# Designing a minibinder against a putative pterin-4-alpha-carbinolamine dehydratase

The target is a putative pterin-4-alpha-carbinolamine dehydratase from Bordetella bronchiseptica.

Target sequence: MSTEFPMRIGAEVALPALQGWNAAAGRDAIEKRYRFDNFNAAFGFMARVAMFAEKMDHHPEWRNVYNRVDVTLTTHDAGGVTELDVRMAQFMDEAAGRLGATGLPARADQPRT

Starting binder: MSLEEWAALFEDYFYYALDFGFDTDEKLRKALRIFLRVMAQSFEDNGGDPEYFEEVYDLITDLFEELLEEFRAAN

Predicted starting complex, target first:
Amino acid sequence: MSTEFPMRIGAEVALPALQGWNAAAGRDAIEKRYRFDNFNAAFGFMARVAMFAEKMDHHPEWRNVYNRVDVTLTTHDAGGVTELDVRMAQFMDEAAGRLGATGLPARADQPRT
Amino acid sequence: MSLEEWAALFEDYFYYALDFGFDTDEKLRKALRIFLRVMAQSFEDNGGDPEYFEEVYDLITDLFEELLEEFRAAN
């Protein structure tokens, strides 16, 4: 008998398989910020990811501001990060790469001239 | 974003959806619903004008039926 409910693995276990993702503060979740050349590419990214999310029946928490998409992934029913979140993150990285995006650092704390 | 840019973006999405496996009437209508849901969220997140949203919504749904008809004719 197999369960359809994914097991929580936690951000700590998930992050080594991912590039540019970070643990969220205060909850078991992973997050990444994408920057695109313009809104059109950012929206195209979101629409493509939304198709995959529907196929998985697993949806990201995200927000779009112009050419940026800020993403948080967690599995609410599991109380934290599961392999579904890792699969979603991997798809997002592939989709963003095809649309010319780069991942933003978690925090930019060194201003330069 | 202009209506012309929205139309171009949706047309690109339509062909991407076909390639992704949304290749029947039912699946393409599902792909349309997905696009509209993302668009609604995006308008909300960016403080978009509800009247303009409705204008884009009508444009996208009309364009969808046009593209679907062309797809049926080619297949």
């Amino acid at each position: 008998m197999s369960t359809e409910f994914p097991m929580r693995i936690g951000a700590e276990v998930a992050l080594p398989a991912l590039q540019g993702w970070n643990a969220a503060a205060g909850r078991d979740a992973i997050e990444k910020r994408y920057r695109f050349d313009n809104f059109n590419a950012a929206f195209g990214f979101m629409a493509r990811v939304a198709m995959f999310a529907e196929k998985m029946d697993h949806h990201p928490e995200w927000r779009n501001v112009y050419n940026r998409v800020d993403v948080t992934l967690t599995t609410h029913d599991a109380g934290g990060v599961t392999e579904l979140d890792v699969r979603m993150a991997q798809f997002m990285d592939e989709a963003a790469g095809r649309l010319g995006a780069t991942g933003l650092p978690a925090r930019a704390d060194q201003p330069r001239t | 974003m202009s209506l012309e840019e929205w139309a171009a973006l949706f047309e690109d999405y339509f062909y991407y959806a076909l390639d992704f496996g949304f290749d029947t009437d039912e699946k393409l209508r599902k792909a349309l619903r997905i696009f509209l849901r993302v668009m609604a969220q995006s308008f909300e997140d960016n403080g978009g004008d509800p009247e303009y949203f409705e204008e884009v919504y009508d444009l996208i749904t009309d364009l969808f039926e046009e593209l679907l008809e062309e797809f049926r004719a080619a297949n």

All structures and outcomes here come from computational predictions of the binding interface, not from measurements.

## 1. L3R and N46Q

What do L3R and N46Q do to the starting binder?

Result: Computed binding is about unchanged, so the start remains the current lead. Binder position 3 has no lasting target contact either way. Q46 loses asparagine's hydrogen bond to target N64, apparently at little cost.

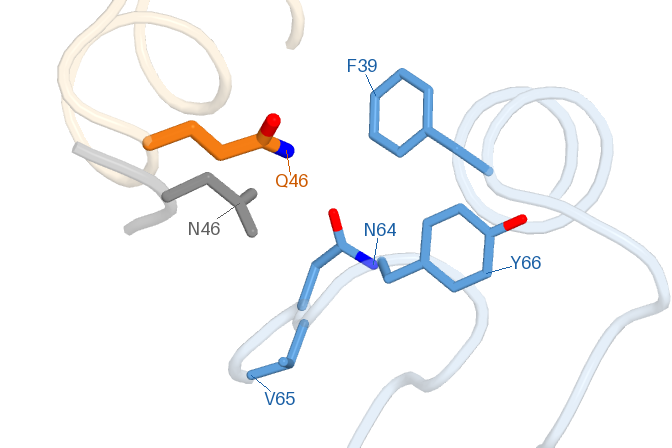
N46Q, with the old side chain gray, the new one orange, and target F39, N64, V65 and Y66 blue. Throughout, dashed lines are the polar contacts of just the one model drawn; only those that persist from model to model count as bonds in the text.

## 2. L9Q and N46Q

What if N46Q comes with L9Q instead?

Result: The predicted effect is neutral, and neither mutation is kept. Binder Q9 still rests against target F43 and adds a hydrogen bond to the target's N40 backbone. This time Q46 preserves the bond to target N64.

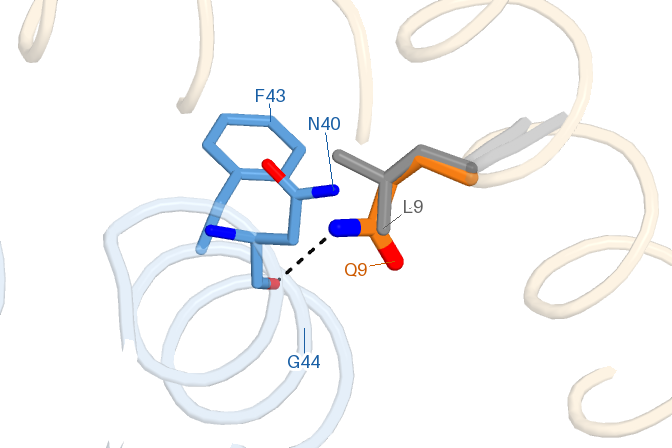
L9Q beside target N40, F43 and G44.

## 3. Y13V and Y16F

How does replacing these first-helix tyrosines affect the design?

Result: It is predicted to bind worse and is dropped. V13 still meets target A47 and M51, while F16 adds target F91 and R107 to its neighbors. However, binder A17 and F20 lose target M51, and binder R37 loses its salt bridge to target E54, suggesting a poorer overall fit.

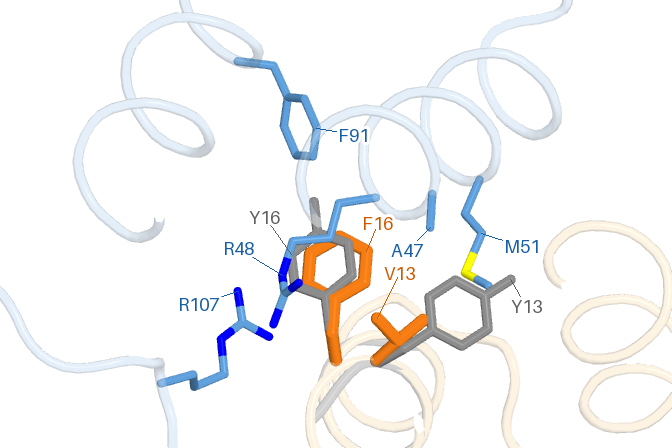
Y13V and Y16F near target A47, R48, M51, F91 and R107, with the old binder overlaid on the new pose.

## 4. D12S and G48M

What follows from D12S in the first helix and G48M in a loop?

Result: Computed binding goes up slightly, making this the current lead. S12 gives up a salt bridge and only grazes target R48, while binder M48 reaches target F39. The added hydrophobic contact may outweigh the lost charge pair, though neither mutation is tested alone.

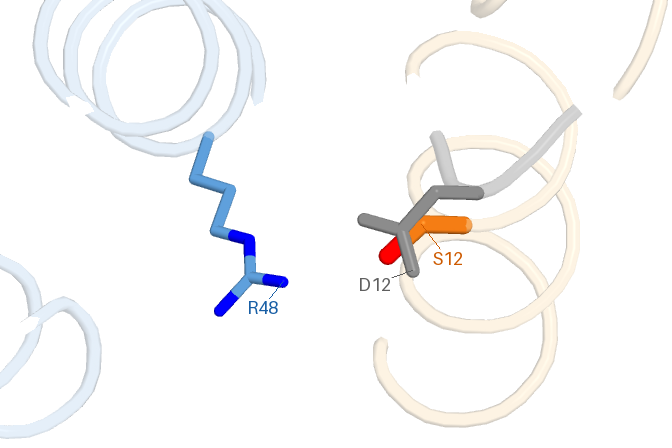
D12S beside target R48.

## 5. F22Y and Q41M

Do F22Y and Q41M change the prediction?

Result: The modelled interaction stays about as strong, and the current lead stands. Y22 adds a hydrogen bond to the target's M51 backbone, and M41 settles against target M46 and W62. The contacts do not explain why these additions bring no gain.

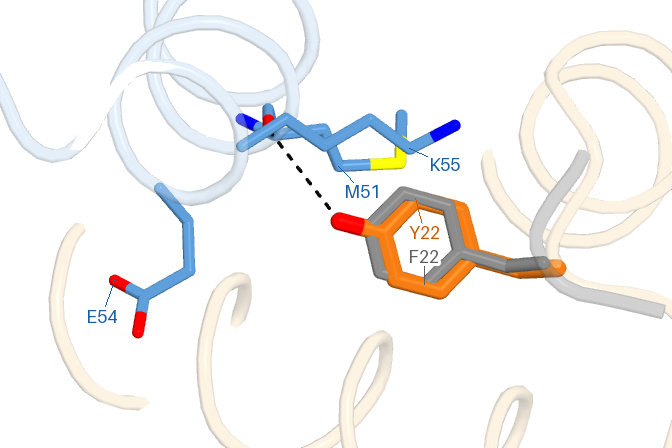
F22Y near target M51, E54 and K55.

## 6. M1Y and F35I

How does the design fare with M1Y and F35I?

Result: The predicted effect is strongly negative, and both are discarded. Y1 adds hydrogen bonding to target N40, but I35 leaves target F43 for M51. Binder L9 also loses F43, and binder Y13 shifts from target A47 and M51 to F43 and G44. Removing the ring at position 35 may disrupt the hydrophobic center, although Y1 could contribute.

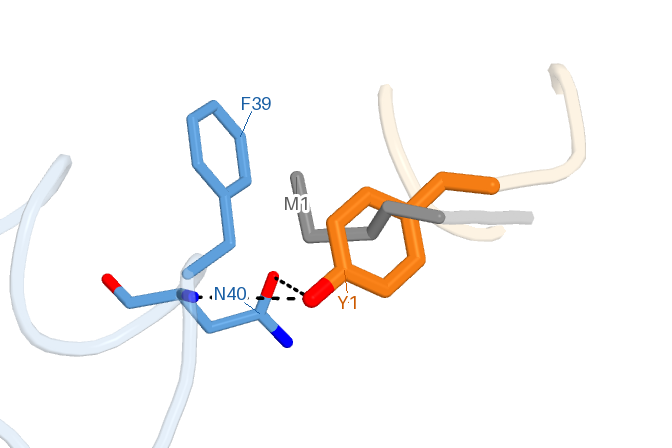
M1Y beside target F39 and N40.

## 7. F35W and S42A

What happens with F35W and S42A in the second helix?

Result: This design is predicted to bind better and becomes the current lead. The larger W35 ring keeps target F43 and extends to A47. A42 trades serine's hydrogen bond to target N64 for contact with target F39, staying against F43. Both add nonpolar surface, which plausibly suits this aromatic patch.

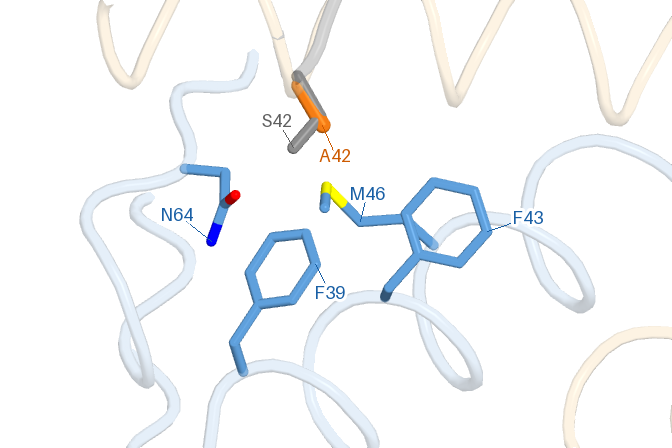
S42A among target F39, F43, M46 and N64.

## 8. W35F and M39L

What if binder position 35 returns to phenylalanine, alongside M39L?

Result: Computed binding goes down, so W35 and M39 stay. Both new side chains still touch target F43, and F35 retains target A47. The losses lie elsewhere, including binder R37's salt bridge to target E54 and binder Q41's hydrogen bond to target W62. The helix may sit differently.

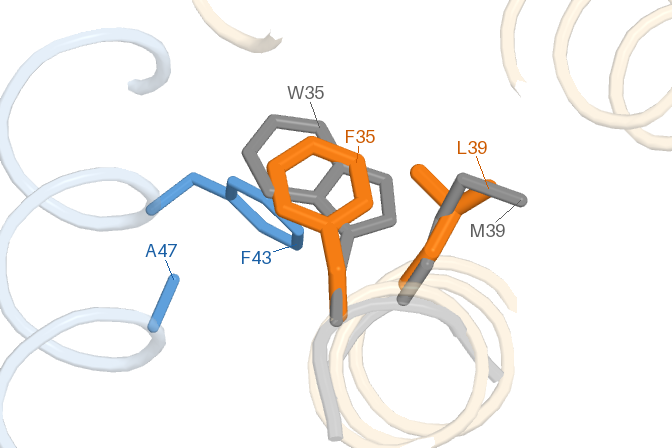
W35F and M39L beside target F43 and A47.

## 9. F20Y and F22M

What is the effect of replacing these neighboring phenylalanines?

Result: The design is predicted to bind about equally well and is not adopted. Y20 keeps the ring's contacts with target M51, F52, K55 and F91, though its backbone hydrogen bond to K55 disappears. M22 loses K55 but still covers M51, which may be enough.

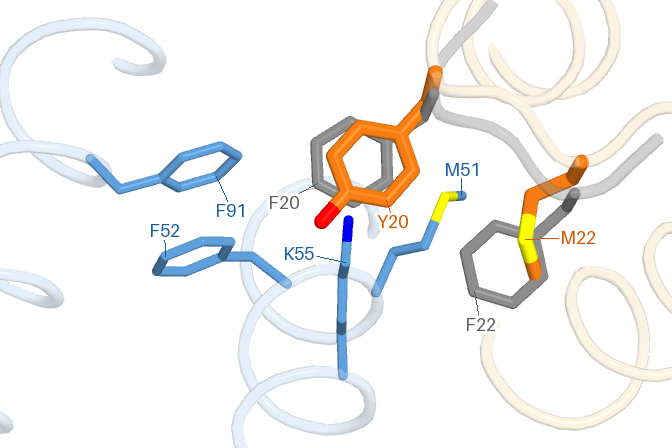
F20Y and F22M near target M51, F52, K55 and F91.

## 10. F22E and M39L

How does a charged residue at binder position 22 fare alongside M39L?

Result: The pair is computed to be unfavorable and is set aside. E22 forms a salt bridge with target K55 but leaves target M51. L39 keeps target F43, while binder L9 loses it and binder W35 loses target A47. The charge pair seems not to repay the lost nonpolar contact, though either mutation could be responsible.

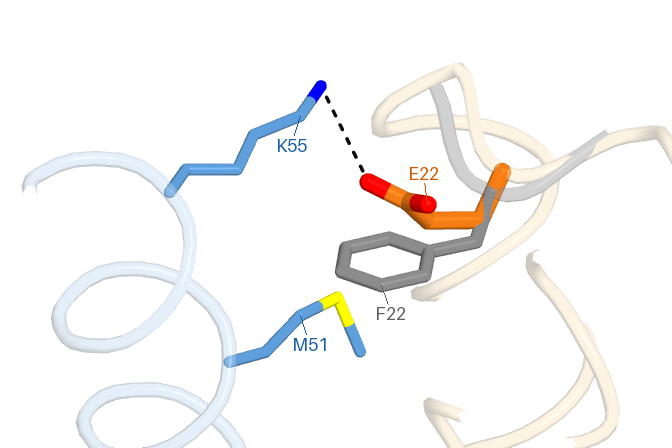
F22E beside target M51 and K55.

## 11. L9R and D45Q

What comes of pairing L9R with D45Q?

Result: The modelled interaction gets stronger, and this becomes the current lead. R9 leaves target F43 to lie along N40 and G44, hydrogen bonding to N40's side chain and backbone. Q45 keeps aspartate's bond to the target's N64 backbone. Binder N46 and M48 also gain target Y66 and F39, respectively. Arginine's reach may help, but its share cannot be separated here.

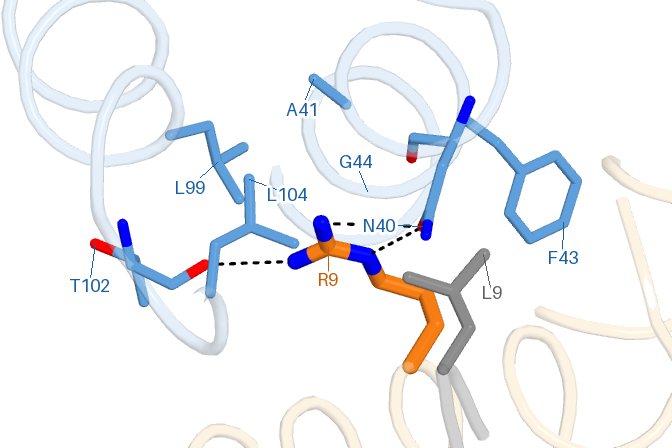
L9R with nearby target residues, including N40, F43 and G44.

## 12. Y13F and F20R

Does computed binding shift with Y13F and F20R?

Result: It holds roughly level, leaving the current lead in place. F13 retains target A47 and M51, so the hydroxyl appears dispensable. R20 keeps M51 but loses target F52 and F91 and approaches the like-charged target R98. The contacts leave this tolerance unexplained.

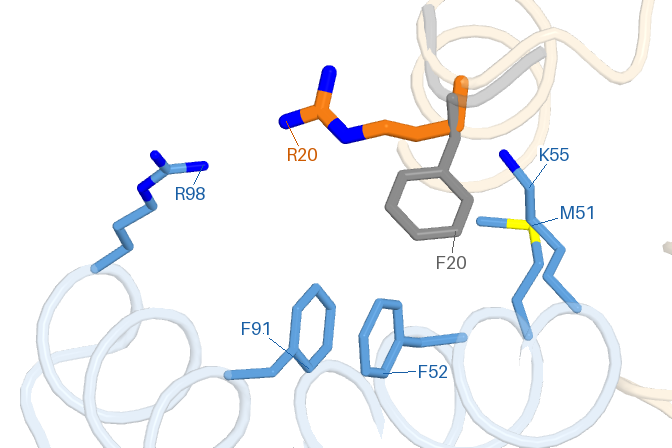
F20R near target M51, F52, K55, F91 and R98.

## 13. F22W and R37Y

How does a design with F22W and R37Y compare?

Result: The predicted effect is negligible, and neither is carried forward. W22 stays against target M51 but loses K55. Y37 gives up the salt bridge to target E54 and finds no stable partner, suggesting that this bridge is not essential.

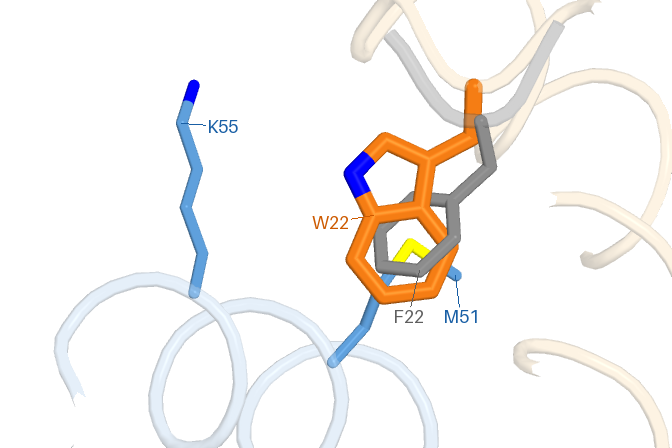
F22W beside target M51 and K55.

## 14. W6Y and F22V

What do smaller side chains at binder positions 6 and 22 do?

Result: Computed binding goes down sharply, and the design is dropped. Y6 keeps target F39 but exchanges F43 for N40, while V22 hardly reaches target M51. Binder R9 also loses its bond to the N40 backbone. Thinner coverage of both hydrophobic patches is a likely cause.

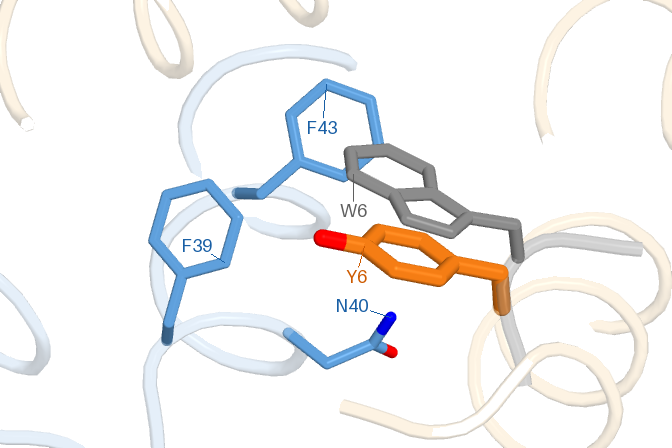
W6Y near target F39, N40 and F43.

## 15. W6Y and V38W

What if W6Y is combined with V38W instead?

Result: The modelled interaction gets much weaker, so the current lead stays. Y6 retains target F39 and F43 here, but W38 leaves F43 and lies against target M46, A50 and W62. Binder R9 again loses its bond to the target's N40 backbone. W6Y is suspect because it recurs in large losses, though bulk at position 38 may also disturb the fit.

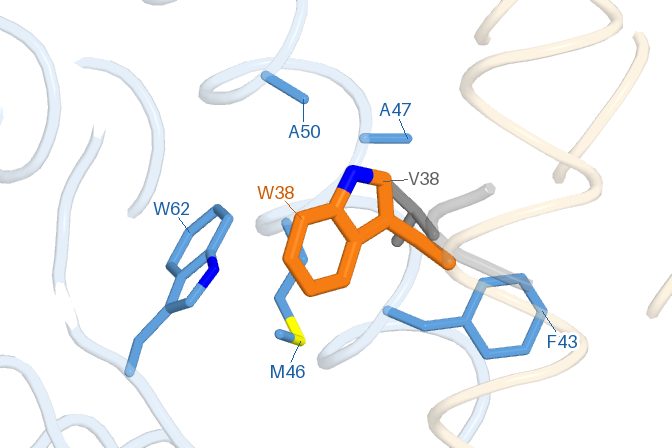
V38W among target F43, M46, A47, A50 and W62.

## 16. R9L and N46Q

What happens when leucine returns to binder position 9, together with N46Q?

Result: The design is predicted to bind worse and is not kept. L9 regains target F43, but its side chain cannot hydrogen bond to target N40. Q46 preserves the bonds to target N64 and Y66, while binder K30 loses target E54. Since N46Q appeared earlier in neutral designs, losing arginine is the likelier cause.

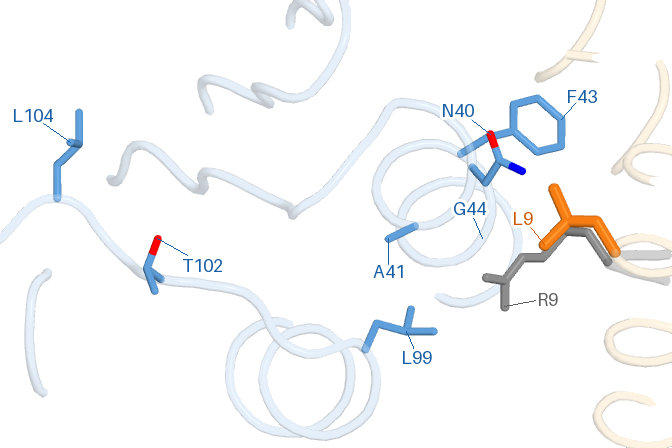
R9L with nearby target residues, including N40, F43 and G44.

## The best design and what the target wants

Design 11 is the best overall. It carries L9R, D12S, F35W, S42A, D45Q and G48M, and is predicted to bind far better than the start.

Final binder: MSLEEWAARFESYFYYALDFGFDTDEKLRKALRIWLRVMAQAFEQNGMDPEYFEEVYDLITDLFEELLEEFRAAN

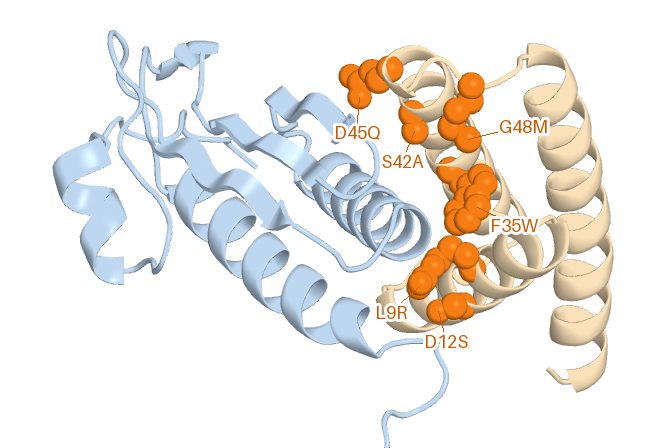
The final complex, with the target pale blue, the binder pale orange and the mutated side chains as orange spheres.

The predictions favor broad hydrophobic coverage of the target's helical face. Around target F39 and F43, that means tryptophan at binder positions 6 and 35, compact V38 and A42, and methionine at 1, 39 and 48. Around target M51, it means binder Y13, Y16, A17, F20 and I34, plus an aromatic residue or methionine at 22. Position 20 is more forgiving, accepting tyrosine or arginine.

At the edges, the favored design uses polar side chains: binder R9 hydrogen bonds to target N40, and binder Q41, Q45 and N46 to the target stretch from W62 to Y66. Salt bridges to target R48 and E54 appear less decisive.

The predictions argue against tyrosine at binder position 6, valine at 13, valine or glutamate at 22, isoleucine at 35, tryptophan at 38 and leucine at 39. Because mutations came in pairs, each of these preferences remains an inference.